Fitting a nanobody to a cysteine methyltransferase

The starting design is a 115-residue nanobody whose three CDR loops lie against helices and a neighbouring loop of its target, a cysteine methyltransferase from Actinomycetes.

Target: MDEDYVEAVLALVEQVPPGRVTTYGAIARLVGTAGPRQVGQVMALHGDAVPWWRVVHADGRPATCHDGTALKHLRAEGVPLTASGRVDVTPAR

Starting nanobody: QLQLVESGGGLVQAGGSMRLSCAASRNVYYLAMGWHRQAPGKQRELVAKILGGLIEYADSVKGRFTISRDNTKNTVYLQMNSLKVEDTAVYYCAAYDLIESRTYWGQGTQVTVSS

Folding the sequences together gives this model.
């Protein structure tokens, strides 16, 4: 896996502030060299030191890595969640 | 919030070189930034993008254009060599905000390549 690609993905995730989220697709579109599945691979293999729980699926489902602990992190940061544990990923205007 | 100001455009003969600059109002090190261009009657197109160590070019400019960054000056550059008449366009600096899902644009600088 290309080190420059990994660093670019992780750098974007680092910029997501507490209480905010982004999606695998948004990261993939901005990096431009691979799709959201490859972003997911970077997060699974290299994401321990960044706020990986702030990256969610397009339908709002939290990340499943780290034994499903993403919901606990999201709640602690005050991210609104539906009863089914999804995040509203509609962009601000 | 984020201001982008392009400079360096103008008239140049085909085969010539020109460097565009984009000064940002804050640090650009971890920002995804790029250059786009719009020729008369055409849609705006990506020319080059830089994000950390990743650089992407449009096929039409590969080998002729180089994007670079000077973080001490909060500035991104586009070095354009071997210019062609087809490179004539308004060139726009862009910064891509992941969180707000928006693009900040400069006002644009005209590049005219004469034969």
């Amino acid at each position: 896996m290309d080190e420059d690609y990994v660093e670019a993905v992780l750098a974007l995730v680092e910029q997501v502030p507490p209480g905010r989220v982004t999606t695998y697709g948004a990261i993939a579109r901005l990096v431009g060299t691979a799709g959201p599945r490859q972003v997911g691979q970077v997060m699974a293999l290299h994401g321990d030191a960044v706020p990986w729980w702030r990256v969610v699926h397009a339908d709002g489902r939290p990340a499943t890595c780290h034994d499903g602990t993403a919901l606990k992190h999201l709640r602690a940061e005050g991210v609104p969640l539906t009863a089914s544990g999804r995040v509203d990923v509609t962009p601000a205007r | 919030q984020l201001q982008l100001v392009e400079s360096g455009g103008g008239l140049v003969q085909a085969g010539g070189s020109m460097r565009l600059s984009c000064a940002a109002s804050r640090n650009v090190y971890y920002l995804a930034m790029g250059w786009h261009r719009q020729a008369p009657g055409k849609q705006r197109e990506l020319v080059a993008k830089i994000l950390g160590g990743l650089i992407e070019y449009a096929d039409s400019v590969k080998g002729r254009f180089t994007i670079s960054r000077d973080n001490t000056k909060n500035t991104v550059y586009l070095q354009m060599n071997s210019l062609k008449v087809e490179d004539t366009a308004v060139y726009y600096c862009a910064a891509y905000d992941l969180i707000e899902s928006r693009t900040y644009w400069g006002q644009g600088t005209q590049v005219t390549v004469s034969s």

Numbering is sequential along each chain, not by an antibody scheme. The binder's L51 and L98 cover a largely hydrophobic patch around target L12. Nearby, binder Y30 and L54 lean on the target's first helix, while binder I99 and E100 meet its V16 to R20 loop.

All structures and binding outcomes here are computed, not measured. Each step makes replacements in the parent, the best nanobody so far.

Step 1. Problem: L51H changes a CDR2 leucine nestled against target A8, L12 and V31. Would swapping the parent for this variant improve predicted binding? Solution: No, it is a large setback. The nanobody cannot be placed reliably, probably because polar histidine suits this hydrophobic patch poorly.

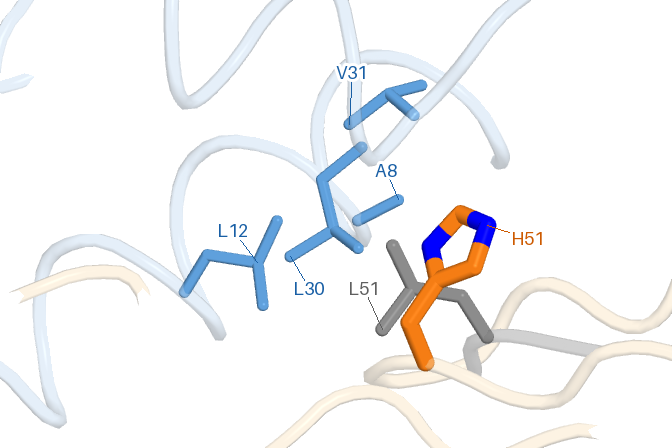
L51H, with the old side chain gray, the new one orange, and target A8, L12, L30 and V31 blue. Throughout, dashed lines are the polar contacts of just the one model drawn; only those that persist from model to model count as bonds in the text.

Step 2. Problem: Y30Q replaces a CDR1 contact with target A11 and Q15, and I99F a CDR3 contact with target V16, P17 and R20. What is the predicted effect? Solution: Strongly negative. No dependable binding arrangement emerges, and either replacement could be responsible.

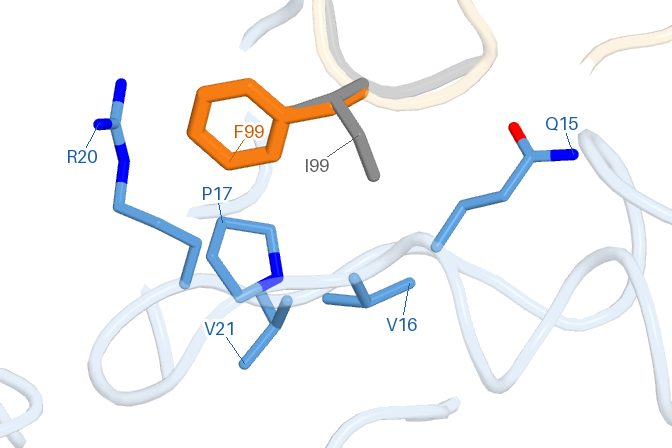
I99F beside target V16, P17 and R20.

Step 3. Problem: L54M alters a leucine touching target D4, Y5 and A8, and L98Y one touching target L12, T22, A26, I27 and L30. Is the modelled binder better, worse or equivalent? Solution: Far worse, with its placement uncertain. Tyrosine may crowd the space around position 98, though L54M could contribute.

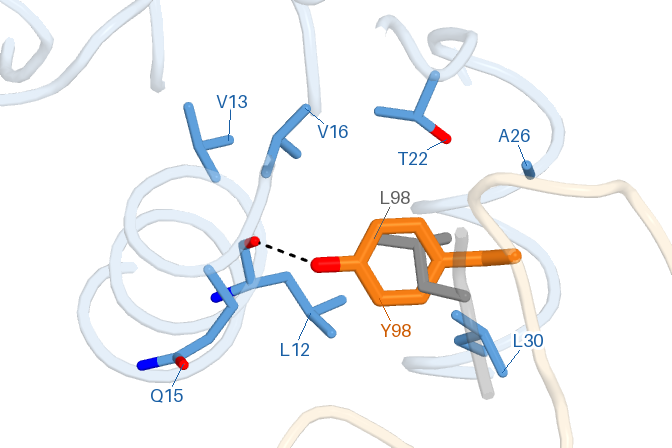
L98Y among target L12, T22, A26 and L30.

Step 4. Problem: K49Y replaces a CDR2 lysine that hydrogen-bonds to the backbone of target L30. Is this expected to improve on the parent? Solution: No, it falls far behind and finds no convincing fit. A stiff aromatic ring probably cannot reach the backbone carbonyl as flexible lysine does.

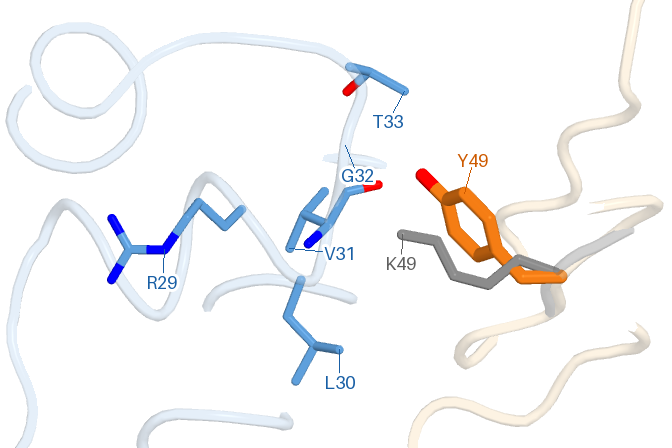
K49Y laid onto the parent's pose, near target L30, V31 and G32.

Step 5. Problem: G52A adds a methyl group at a CDR2 position with no consistent target contact. What is the computed effect? Solution: Positive, and the variant becomes the parent. Binder A52 rests against target E7 and A8, plausibly filling a small gap while steadying the loop.

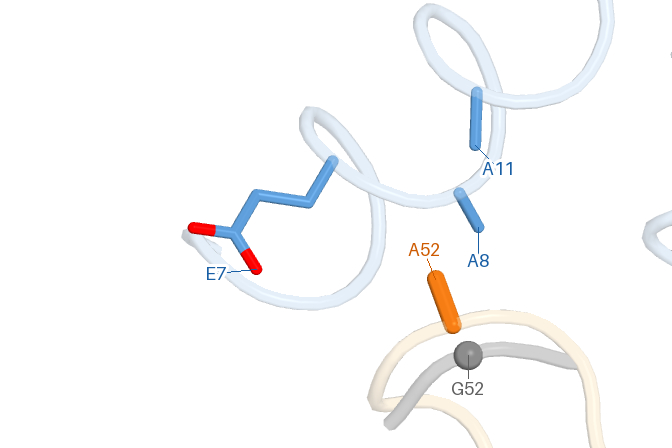
G52A beside target E7, A8 and A11.

Step 6. Problem: G53T changes a glycine grazing target D4, and Y96S a CDR3 tyrosine lying against target L30. Is predicted binding better, worse or equivalent? Solution: Better, and both replacements are kept. Binder T53 hydrogen-bonds to target D4, S96 still touches target L30, and K49 gains a bond to the backbone of target V31. These gains may outweigh losing target R20, both its packing with binder I99 and its salt bridge with binder E100. Neither replacement can take sole credit.

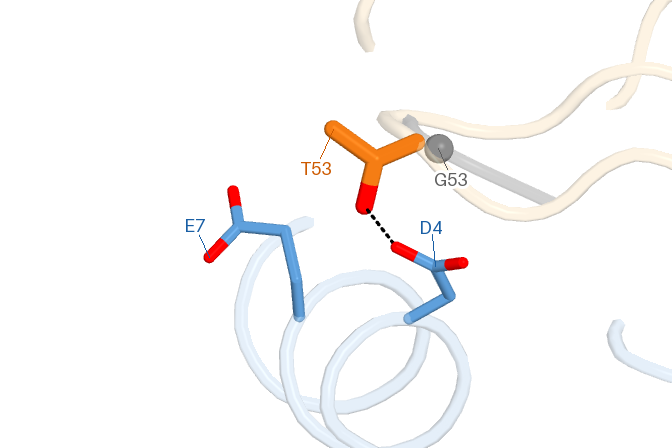
G53T beside target D4 and E7.

Step 7. Problem: K49M removes the amine bonded to the backbone of target L30 and V31, while I99A shortens a contact with target V16 and P17. Would the pair improve modelled binding? Solution: No, it is a large setback, leaving the complex ill defined. Lost hydrogen bonds, lost hydrophobic surface or both may be responsible.

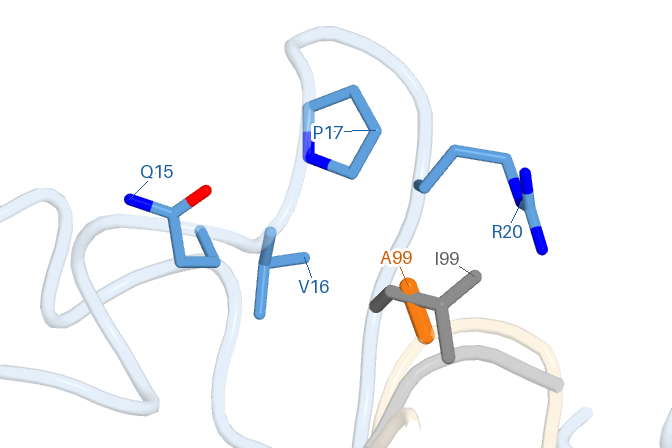
I99A near target V16, P17 and R20.

Step 8. Problem: Y29R replaces a CDR1 tyrosine now hydrogen-bonded to target E7, and L98Y enlarges the leucine amid target L12, T22, A26, I27 and L30. What effect is expected? Solution: Strongly negative, with no trustworthy placement. The echo of step 3 casts suspicion on L98Y, although neither step isolates it.

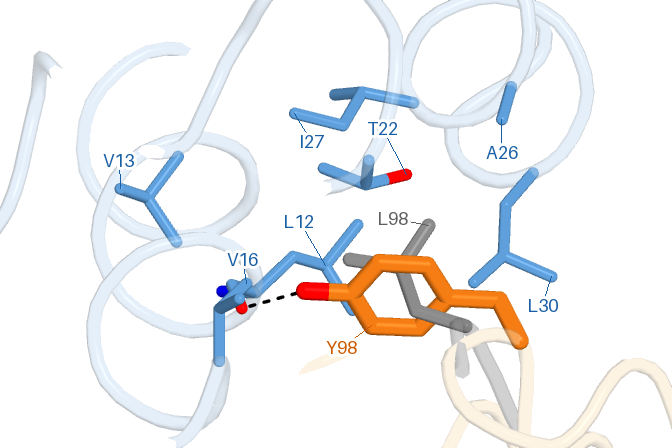
L98Y among target L12, T22, A26, I27 and L30.

Step 9. Problem: Y29V removes the hydroxyl bonded to target E7, and I99M puts a more flexible side chain by target V16 and P17. Is the computed binder better, worse or equivalent? Solution: Worse. Binder M99 keeps those neighbours and adds target R20, but V29 makes no lasting contact, which may be the greater change.

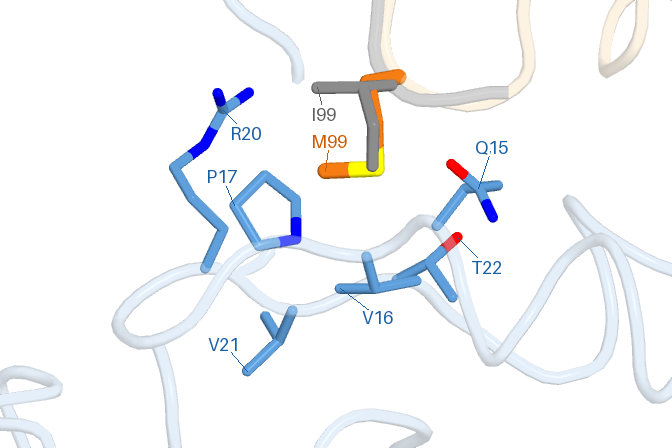
I99M beside target V16, P17 and R20.

Step 10. Problem: T53N exchanges the threonine hydrogen-bonded to target D4 for asparagine. Would this improve predicted binding? Solution: No, it is a setback. Binder N53 only brushes target D4, suggesting that a hydrogen-bond donor also needs suitable geometry.

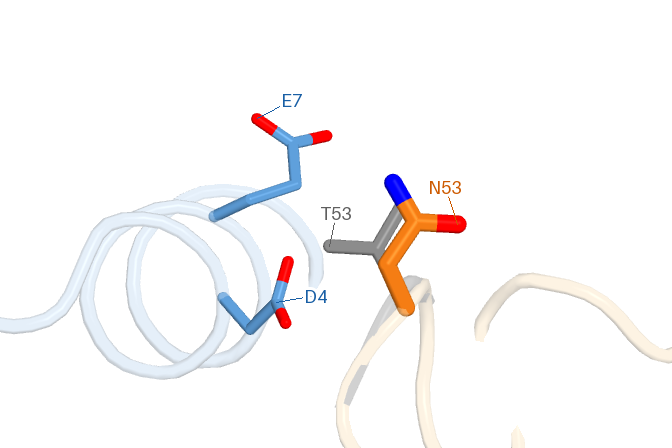
T53N near target D4 and E7.

Step 11. Problem: T53E replaces that same partner of target D4 with glutamate. What is the modelled effect? Solution: Negative. Binder E53 touches target D4 without the hydrogen bond, and the two acids probably repel.

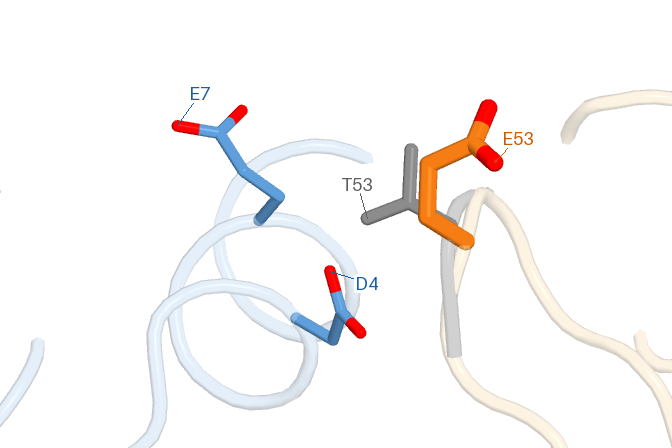
T53E beside target D4 and E7.

Step 12. Problem: L54Y enlarges a leucine resting on target D4 and A8, and D97A trims a CDR3 aspartate skimming target L30. Is expected binding better, worse or equivalent? Solution: Worse. Binder Y54 adds target Y5 and V31, T53 settles against target D4, and E56 meets target G32 and bonds to the backbone of target T33. However, binder K49 loses its bond to target V31. The contacts alone do not explain why this broader interface fares worse.

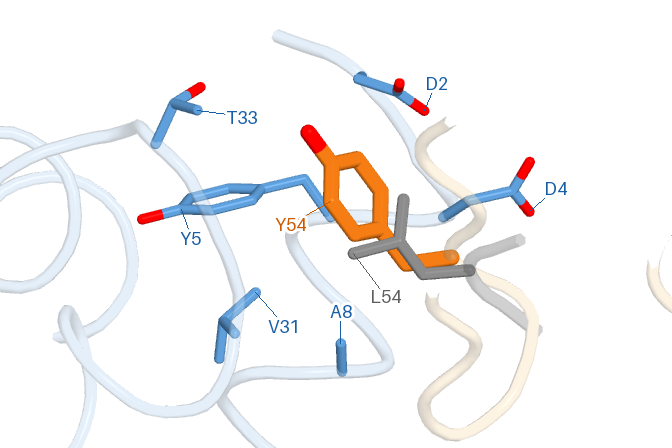
L54Y among target D4, Y5, A8 and V31.

Step 13. Problem: Y30S removes the ring against target A11 and Q15, and T53Y enlarges the residue bonded to target D4. Is this predicted to beat the parent? Solution: No, it is a large setback. Binder S30 touches target Q15 and makes a backbone hydrogen bond to it, but Y53 disengages and L54 loses target D4. Loosening at both ends of the helix is a plausible cause.

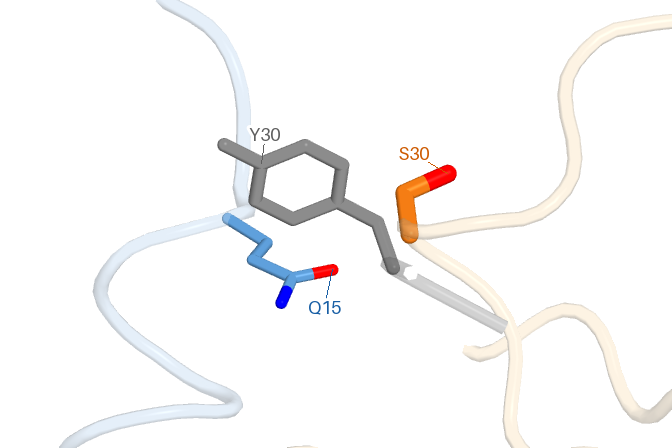
Y30S near target Q15, with the parent laid onto the new pose.

Step 14. Problem: Y30H changes the ring against target A11 and Q15, and L54I moves the branch point of the side chain against target D4 and A8. What is the computed effect? Solution: Strongly negative. Both replacements look conservative, yet no reliable complex emerges to show which matters.

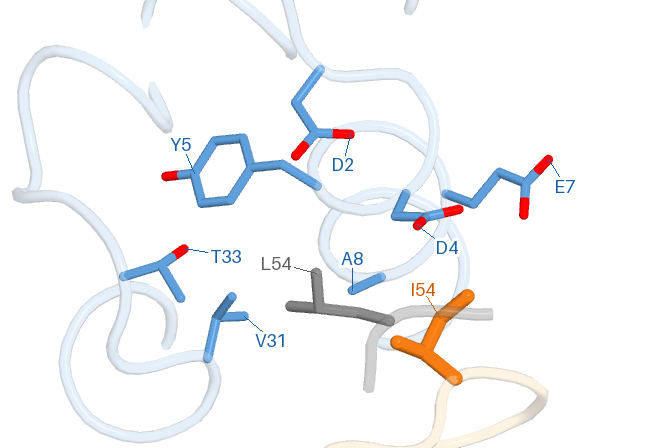
L54I near target D4, Y5 and A8.

Step 15. Problem: Y30N replaces the ring against target A11 and Q15 with an amide, and L31I alters a CDR1 neighbour with no regular target contact. Is the predicted binder better, worse or equivalent? Solution: Better, and both replacements pass into the parent. Binder N30 retains the contacts and adds a hydrogen bond to the backbone of target A11. That bond may help, though binder I31, still off the interface, could influence loop shape.

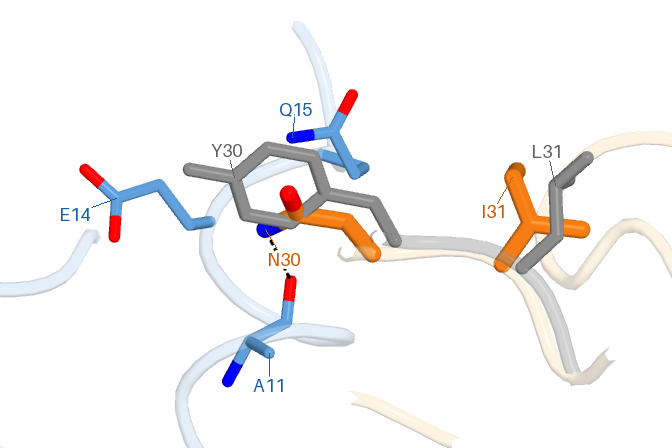
Y30N and L31I with target A11, E14 and Q15.

Step 16. Problem: L98S shrinks the leucine amid target L12, T22, A26, I27 and L30, and E100Y replaces a glutamate just reaching target R20. Would the swap improve modelled binding? Solution: No, it is a setback. Binder S98 holds only target T22, with a backbone hydrogen bond, and I99 loses target P17. New contacts from binder Y100 and S101 to target A92 and P91, respectively, apparently cannot repay the lost hydrophobic packing.

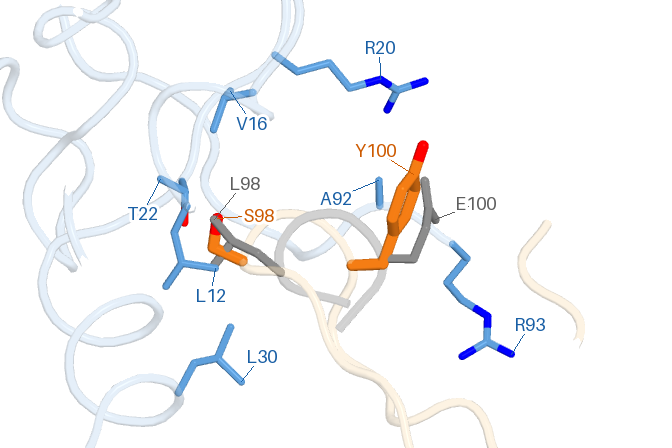
L98S and E100Y with target L12, R20, T22, L30 and A92.

Step 17. Problem: Y29N shortens the residue hydrogen-bonded to target E7. What is the predicted effect? Solution: Strongly negative. Binder N29 keeps no stable hold on the target, probably because it lacks tyrosine's reach.

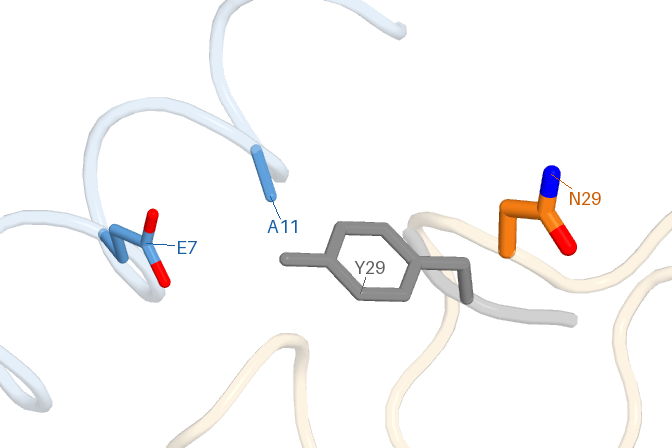
Y29N near target E7 and A11.

Step 18. Problem: N30Y restores tyrosine where asparagine bonds to target A11 and touches target Q15, while E56S shortens a CDR2 contact with target T33. Is computed binding better, worse or equivalent? Solution: Worse. Binder Y30 keeps the packing but not the hydrogen bond, and S56 lets go of the target. Either loss may outweigh a regained contact between binder A32 and target L30.

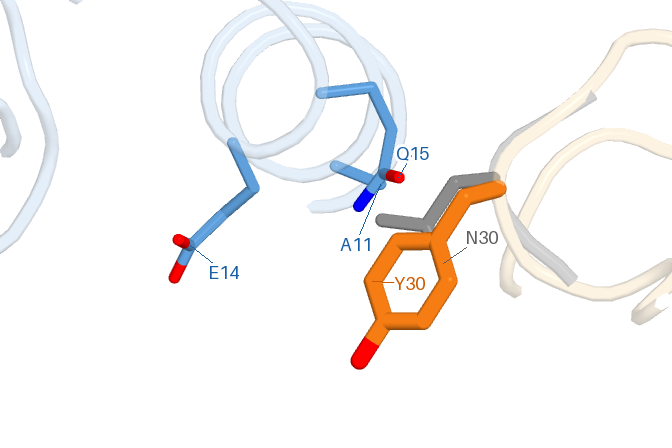
N30Y beside target A11, E14 and Q15.

The best design comes from step 15 and carries Y30N, L31I, G52A, G53T and Y96S. It is predicted to bind far better than the start, through a confidently modelled interface.

Final nanobody: QLQLVESGGGLVQAGGSMRLSCAASRNVYNIAMGWHRQAPGKQRELVAKILATLIEYADSVKGRFTISRDNTKNTVYLQMNSLKVEDTAVYYCAASDLIESRTYWGQGTQVTVSS

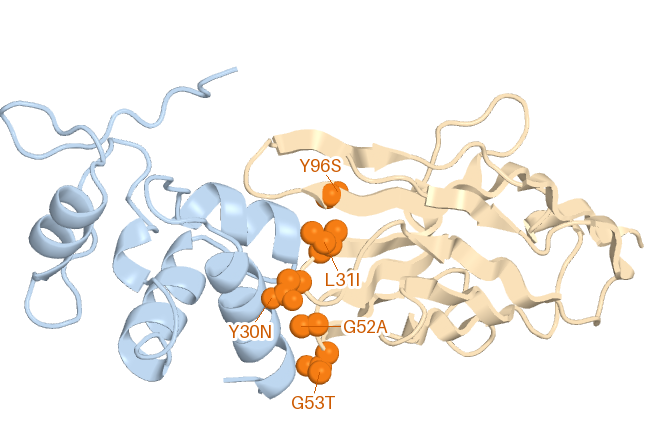
The final complex, with the target pale blue, the binder pale orange, and side chains that differ from the start as orange spheres.

Against this target, the predictions favor an aliphatic centre: binder L51 and L98 over the patch around target L12, L30 and V31, flanked by binder L54 at target A8 and binder I99 at target V16 and P17. Only L51 is tested alone, so the case for the others is less direct.

Around that centre, they favor hydrogen-bond donors of suitable reach: tyrosine at binder position 29 for target E7, lysine at 49 for the backbone of target L30 and V31, threonine at 53 for target D4, and probably asparagine at 30 for the backbone of target A11. Alanine at binder position 52 adds a small contact with the helix.

They disfavor histidine at binder position 51, tyrosine at 49, shorter residues at 29, and asparagine or glutamate at 53. Paired replacements also caution against tyrosine or serine at 98, and against gaining peripheral contacts at the expense of the central packing and its surrounding hydrogen bonds.